Researcher: The binder covers a stretch of strands and neighbouring loops on a mycobacterial MmpS family protein. The target's sequence is: MRDTFGVNGGAGSGEGNAGDTKPFHPKHITYEITGVPDGTVDANYRDENGQPHLVDGVPLPWSFTIVTTLPSMSANIVAQGSTTVHALRCRVIVDGEVRDDRNSSEYQPFIYCLVKSV

The starting 64-residue minibinder is: NKAKKIKKLYFSIQKELKGGKKKSKVYYKIKEFKKLVKKYSPEDDEDLKEIMEEQAEQLEAMLA

In silico complex, binder last:
């Protein structure tokens, strides 16, 4: 019997336990940035391939969702508000769970959220 | 302040890479950025140092 019950259909049917480690288990990562007051933000986030992607001068509030199949990807974002912005908040949400949530209130604030491994 | 200088240089580099191709000028800015981040004390802001070190490694990889 390949699994304890062997009849999990396609589940875990290989030798040992290799069937539970699927490389294509998609994760939904949402980056959120809000500002006070509204304004614009420059942001560099990790895209679905783990690569940096810069958005420049995008209006606040800003939100973007990627779907990745990379195992253990870093999901981070670095952002700086325009001169009119007093405060920023960033969040990184992985499959509906808030994994990081930060506030910055410096002039032309710089903010980052860091998730080392999704 | 050291954190402000790091943040300013980081976004300057990113905008030049997206908008232009002065590889020799971007190369030296990336080297300066790495130097500043390496000297930055983790006791001031450990998370900032960590994310900027990751960014510095990524920027250098883009030069290769």
């Amino acid at each position: 019997m390949r699994d304890t019950f062997g009849v999990n259909g396609g589940a875990g049917s290989g030798e040992g336990n290799a069937g539970d480690t699927k490389p294509f288990h998609p994760k939904h990562i949402t980056y959120e940035i809000t500002g006070v007051p509204d304004g614009t933000v420059d942001a560099n986030y990790r895209d679905e391939n783990g690569q940096p992607h810069l958005v420049d001068g995008v209006p606040l509030p800003w939100s973007f969702t990627i779907v990745t199949t990379l195992p253990s990807m870093s999901a981070n974002i670095v952002a700086q508000g325009s001169t009119t912005v007093h405060a920023l908040r960033c969040r990184v949400i992985v499959d509906g769970e808030v994994r990081d949530d930060r506030n910055s209130s410096e002039y032309q604030p710089f903010i980052y959220c860091l998730v080392k491994s999704v | 302040n050291k954190a402000k200088k790091i943040k300013k240089l980081y976004f300057s580099i990113q905008k030049e890479l997206k908008g232009g191709k002065k590889k020799s000028k971007v190369y030296y800015k990336i080297k300066e950025f790495k130097k500043l981040v390496k000297k930055y004390s983790p006791e001031d802001d450990e998370d900032l140092k960590e994310i900027m070190e990751e960014q510095a490694e990524q920027l250098e990889a883009m030069l290769a």

How do the two meet?

Modeller: Mainly through the binder's first and third helices. All structures and outcomes here come from computation, not laboratory measurement. Each step is compared with the incumbent, the best design so far.

Researcher: What about glutamate in place of Phe11, in the first helix, and tryptophan in place of Asp45, in a loop?

Modeller: Predicted affinity is lower. Phe11 lies against the target's Asp42, Val78, Ala79, Gln80 and Phe110, while Asp45 hydrogen-bonds to its Tyr112. The variant has no reliable placement. Trading that ring for a charge is plausibly costly, but either substitution could be responsible.

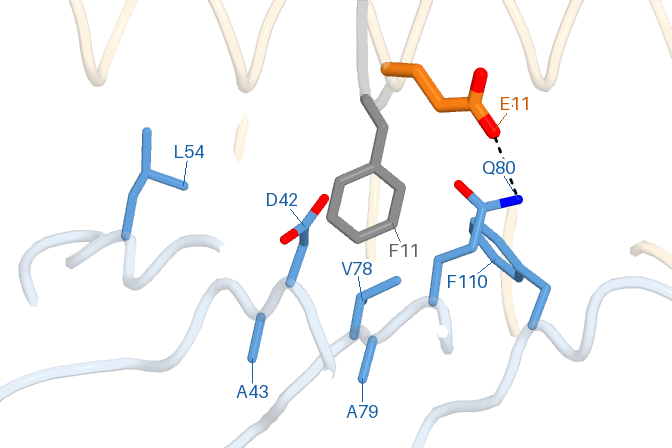
Glutamate in place of Phe11 near the target's Asp42, Val78 and Phe110, with the old side chain gray, the new one orange and target residues blue. In every panel, a dashed line is a polar contact in that particular model; some don't hold up in repeat predictions, and the text doesn't count them.

Researcher: And arginine in place of Leu48, in the third helix?

Modeller: It underperforms in silico. Leu48 rests against the target's Phe110 and Tyr112, and its backbone hydrogen-bonds to that tyrosine. With arginine the binding arrangement becomes uncertain, suggesting that this aromatic patch accommodates a long, charged side chain poorly.

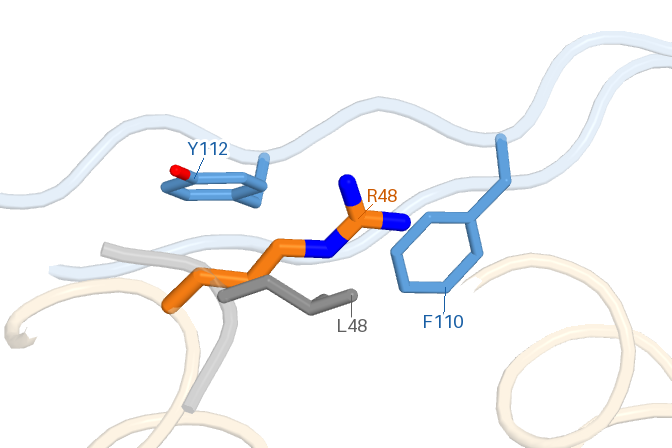
Arginine in place of Leu48, with the target's Phe110 and Tyr112.

Researcher: What happens with tyrosine in place of Lys15 and glutamine in place of Glu50?

Modeller: Predicted affinity is about the same, so the incumbent stays. Lys15's salt bridges to the target's Asp42 and Asp56 disappear, and tyrosine finds no lasting partner. Glutamine still touches the target's Leu114 and replaces Glu50's salt bridge to its Lys116 with a hydrogen bond. Neither original charge appears essential.

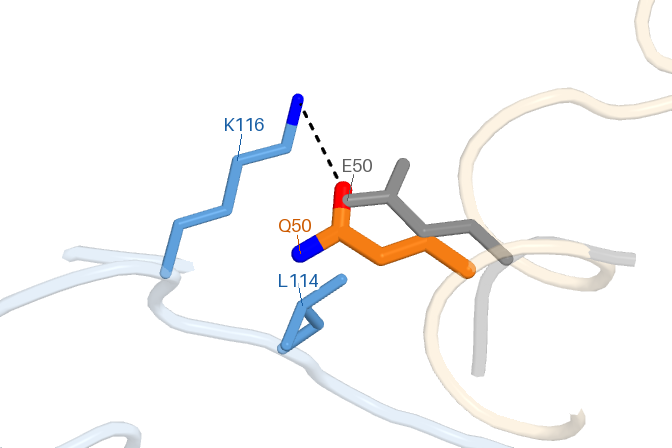
Glutamine in place of Glu50, with the target's Leu114 and Lys116.

Researcher: How about valine in place of Tyr10 with asparagine in place of Phe11?

Modeller: The pair comes out behind in the prediction. Tyr10 hydrogen-bonds to the target's Asn44 and touches its Val78. With both neighbouring rings removed, no dependable complex emerges. Loss of Phe11's broad contact is again a suspect, though not an isolated one.

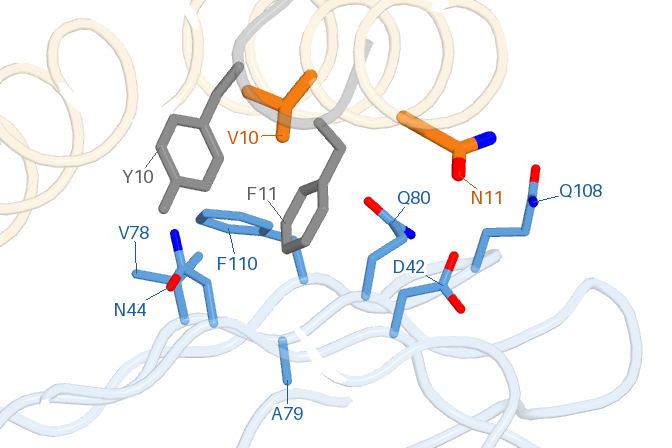
Valine in place of Tyr10 and asparagine in place of Phe11, near the target's Asn44, Val78 and Phe110.

Researcher: What about methionine in place of Tyr10 and proline in place of Glu54, in the third helix?

Modeller: Predicted affinity is essentially unchanged. Methionine only grazes the target's Val78. Proline gives up Glu54's salt bridge to the target's Arg46 and hydrogen bonds to its Ser74 and Asn76. Salt bridges elsewhere both form and break, which may partly compensate. Proline usually disturbs helices, so I wouldn't generalize from this tolerance.

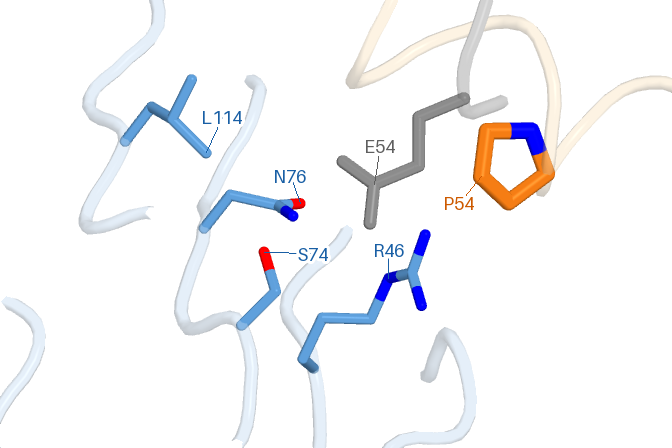
Proline in place of Glu54, with the target's Arg46, Ser74 and Asn76.

Researcher: Suppose there is lysine in place of Asp45 and lysine in place of Glu54?

Modeller: Predicted affinity decreases. The acids' contacts with the target's Tyr112 and Arg46 give way to an uncertain placement. Since losing Glu54's charge is tolerated in the proline variant, added positive charge near target arginines may be the problem, at either position.

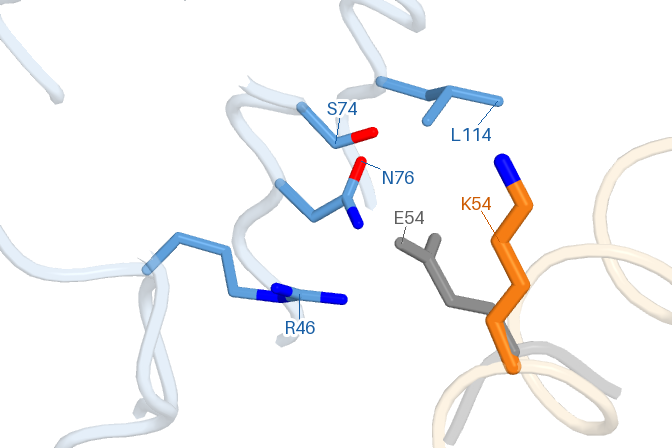
Lysine in place of Glu54, with the target's Arg46, Ser74 and Asn76.

Researcher: And leucine in place of Gln14, in the first helix, with glutamate in place of Ala61, in the third?

Modeller: This outperforms the incumbent in silico, and both substitutions carry forward. Gln14 hydrogen-bonds to the target's Asn44, whereas leucine nestles against both that residue and the target's Leu54. Position 61 has no persistent contact either way. Added nonpolar contact is the likelier explanation, although the pairing leaves that unproven.

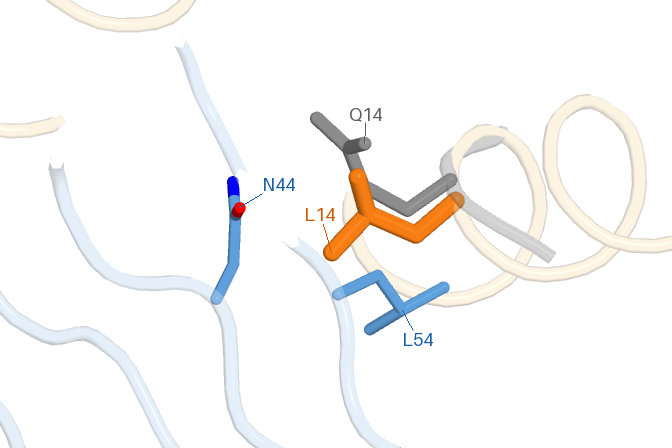
Leucine in place of Gln14, with the target's Asn44 and Leu54.

Researcher: On that design, what does arginine in place of Glu50 do?

Modeller: Predicted affinity is lower. Contact with the target's Leu114 and the salt bridge to its Lys116 vanish, as does the hydrogen bond from the binder's Glu54 to the target's Asn76. Neutral glutamine is tolerated here in its pairing, so repulsion from Lys116 may matter more than the missing bridge.

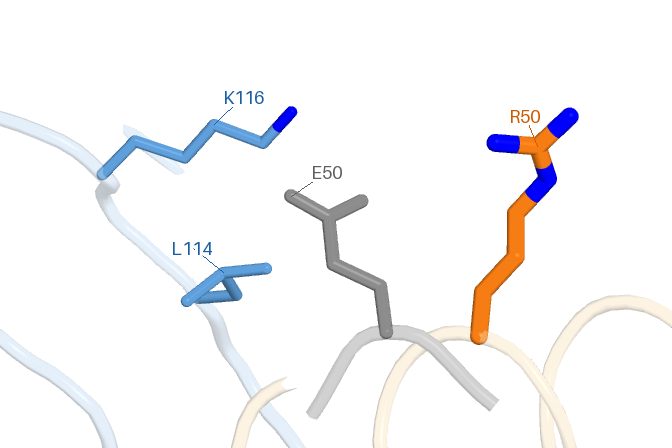
Arginine in place of Glu50, with the target's Leu114 and Lys116.

Researcher: What about glutamine in place of Leu14 and phenylalanine in place of Met62, near the binder's end?

Modeller: They come out behind in the prediction. Glutamine only brushes the target's Asn44 and Leu54, and phenylalanine loses Met62's contact with the target's Pro52. Both changes remove contact, so either could explain the decline.

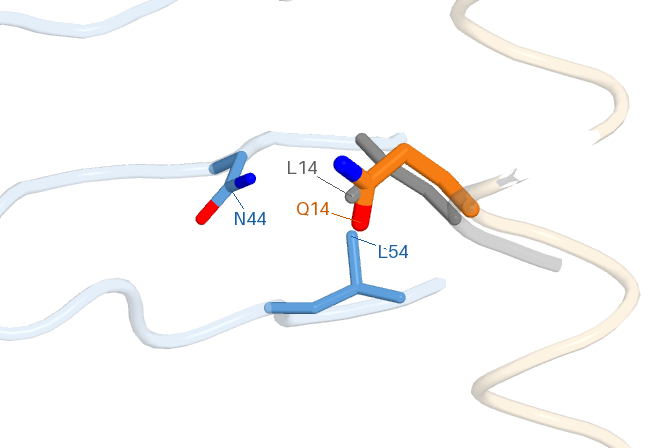
Glutamine in place of Leu14, with the target's Asn44 and Leu54.

Researcher: And aspartate in place of Leu14, alone?

Modeller: Predicted affinity decreases. Aspartate still touches the target's Leu54 but loses its Asn44, and neighbouring contacts rearrange. This step isolates position 14, and suggests that a short, charged group covers the target's leucine less favorably than another leucine does.

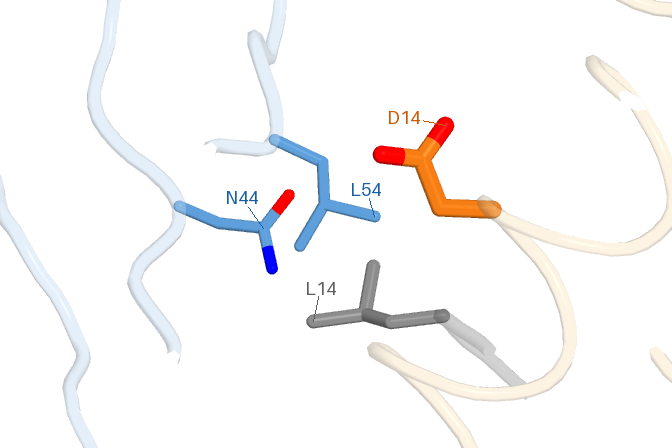
Aspartate in place of Leu14, with the target's Asn44 and Leu54.

Researcher: How does isoleucine in place of Leu48 fare?

Modeller: It underperforms in silico. Isoleucine keeps the side-chain contact and backbone hydrogen bond with the target's Tyr112, and touches its Phe110, which leucine misses in this incumbent. The contacts don't explain the result. Branching close to the backbone may suit the helix less well.

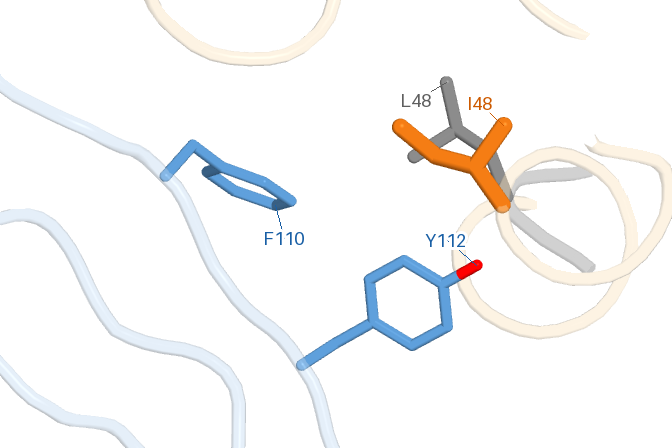
Isoleucine in place of Leu48, with the target's Phe110 and Tyr112.

Researcher: What about valine in place of Leu14 and arginine in place of Lys18, one turn further along?

Modeller: Predicted affinity is lower. Valine reaches the target's Leu54 but no longer its Asn44. Arginine keeps lysine's contact with that leucine and adds a hydrogen bond to its backbone. Valine's shorter reach could be the cost, but the two effects aren't separated.

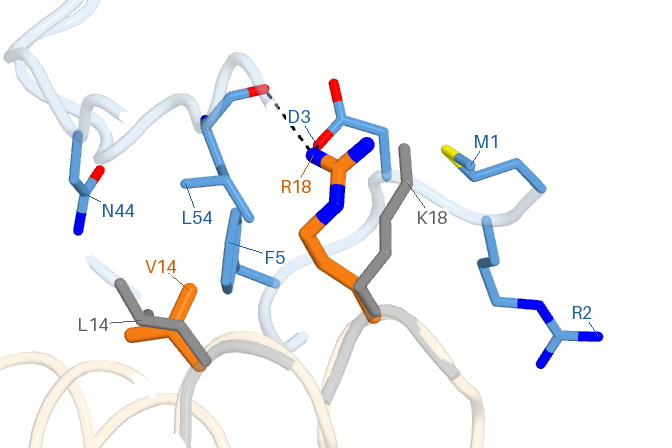
Valine in place of Leu14 and arginine in place of Lys18, with the old binder overlaid on the new pose and the target's Met1, Arg2, Asp3, Phe5, Asn44 and Leu54.

Researcher: And valine in place of Lys7, early in the first helix?

Modeller: Predicted affinity increases greatly, making this the incumbent. Lys7 touches the target's Phe110 and forms a salt bridge with its Glu106. Valine gives up the bridge but sits against both Val78 and Phe110 of the target. The binder's Ala3 and Lys4 also reach Phe110, and Lys4 hydrogen-bonds to the backbone of the target's Tyr107. Some other contacts go, but a compact nonpolar residue seems to seat this end of the helix better.

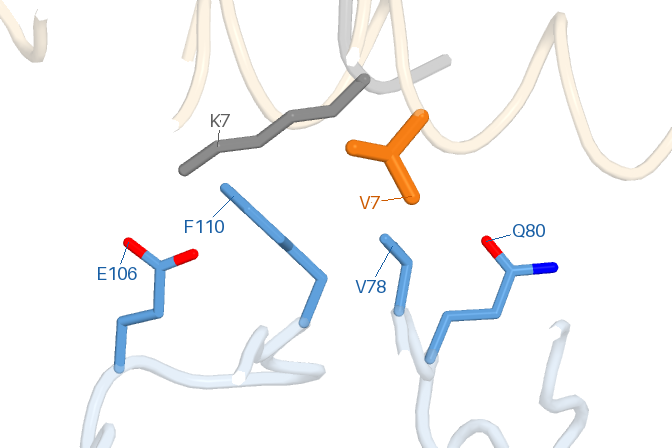
Valine in place of Lys7, with the target's Val78, Gln80, Glu106 and Phe110.

Researcher: From there, what about histidine in place of Lys18 and valine in place of Leu48?

Modeller: That comes out far behind in the prediction. Histidine touches the target's Leu54 but loses Lys18's salt bridge to its Asp56, which the binder's Lys15 takes over. Valine keeps the target's Tyr112 but loses its Phe110, and the binder's Asp45 lets go of that tyrosine. The other replacements for Leu48 make valine my main suspect, though histidine may contribute.

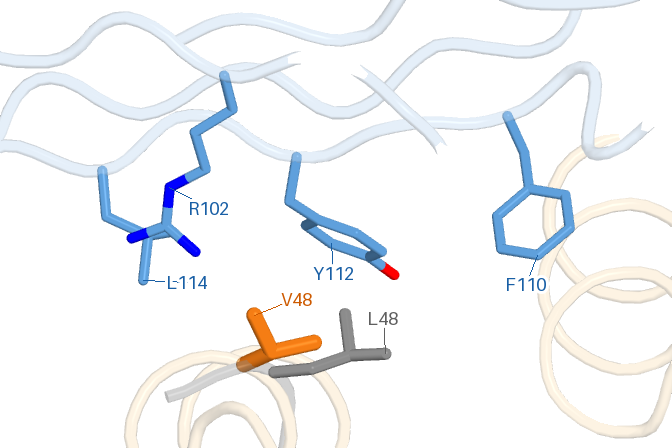
Valine in place of Leu48, with the target's Arg102, Phe110, Tyr112 and Leu114.

Researcher: How about alanine in place of Lys18 and serine in place of Asp45?

Modeller: Predicted affinity holds roughly level, and the incumbent stays. Alanine only skims the target's Leu54, while the binder's Lys15 again takes over the bridge to the target's Asp56. Serine loses Asp45's hydrogen bond, just grazing the target's Tyr112 and Arg102. Neither original side chain seems indispensable when its replacement is small.

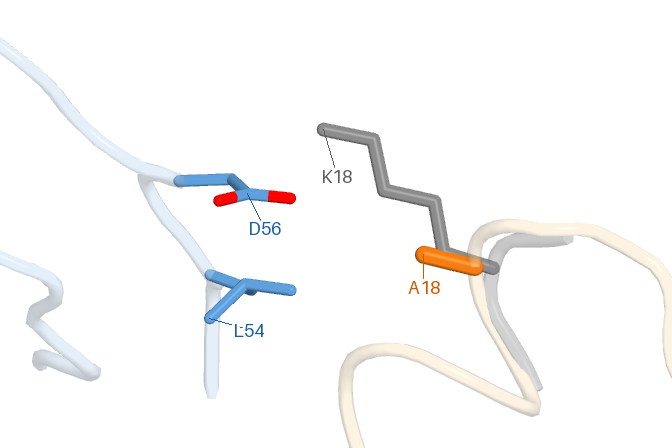
Alanine in place of Lys18, with the target's Leu54 and Asp56.

Researcher: What happens with phenylalanine in place of Tyr10 and aspartate in place of Glu54?

Modeller: Predicted affinity is higher, and both join the incumbent. Phenylalanine stays against the target's Asn44 without tyrosine's hydrogen bond. Aspartate keeps the salt bridge to the target's Arg46 with a shorter, less flexible side chain. No contact is gained, so the contacts don't account for the improvement, and neither substitution can be credited alone.

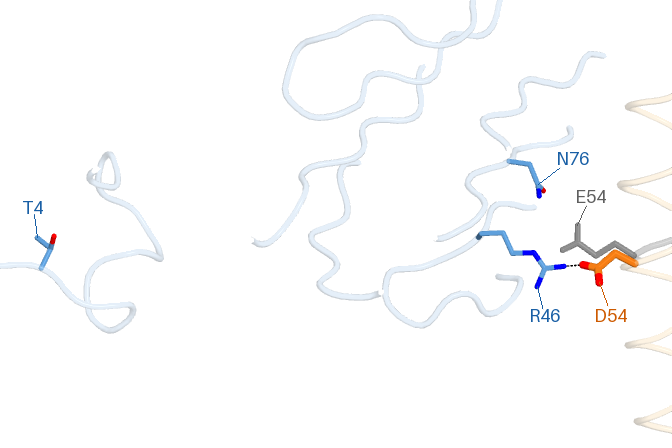
Aspartate in place of Glu54, with the target's Thr4, Arg46 and Asn76.

Researcher: And aspartate in place of the binder's Pro42, in the loop, with leucine in place of Ile51, in the third helix?

Modeller: The pair underperforms in silico. Binder position 42 stays clear of the target either way. Leucine keeps the target's Asn76 and Tyr112 but exchanges its Leu114 for Val78. The binder's Val7 loses that valine, and its Lys4 loses the target's Glu106 and Tyr107. Either altered packing or a looser loop might unsettle the first helix.

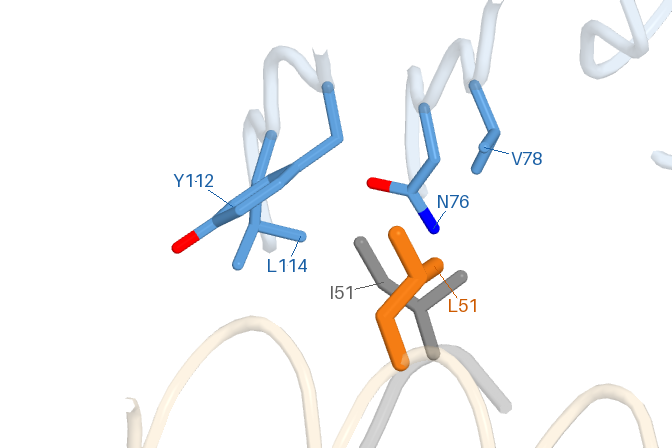
Leucine in place of Ile51, with the target's Asn76, Val78, Tyr112 and Leu114.

Researcher: Which design is best overall?

Modeller: The incumbent carrying Val7, Phe10, Leu14, Asp54 and Glu61. Its predicted affinity is far higher than the starting design's, and its interface is modelled with confidence. Its sequence is: NKAKKIVKLFFSILKELKGGKKKSKVYYKIKEFKKLVKKYSPEDDEDLKEIMEDQAEQLEEMLA

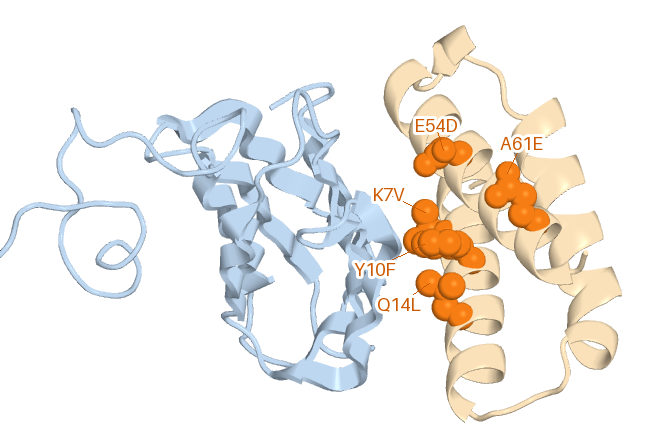
The final complex, with the target pale blue, the binder pale orange and side chains that differ from the start as orange spheres.

Researcher: What does this target want from a binder?

Modeller: The predictions favor a nonpolar face on the first helix. Compact Val7 covers the target's Val78 and Phe110, the clearest single gain. Leu14 and Phe10 meet the target's Asn44, with the leucine also covering its Leu54. Aromatic Phe11 makes the broadest contact, though it is only ever replaced alongside another residue.

On the third helix, they favor leucine at 48 against the target's Phe110 and Tyr112, where even isoleucine falls short, and more tentatively isoleucine at 51. Acids at binder positions 50 and 54 complement the target's Lys116 and Arg46, although several such salt bridges appear dispensable.

The predictions argue against shorter or polar residues at binder position 14, replacing Leu48, and positive charge at 50. With less certainty, they also disfavor polar replacements for Phe11, tryptophan at 45, and lysines at 45 and 54.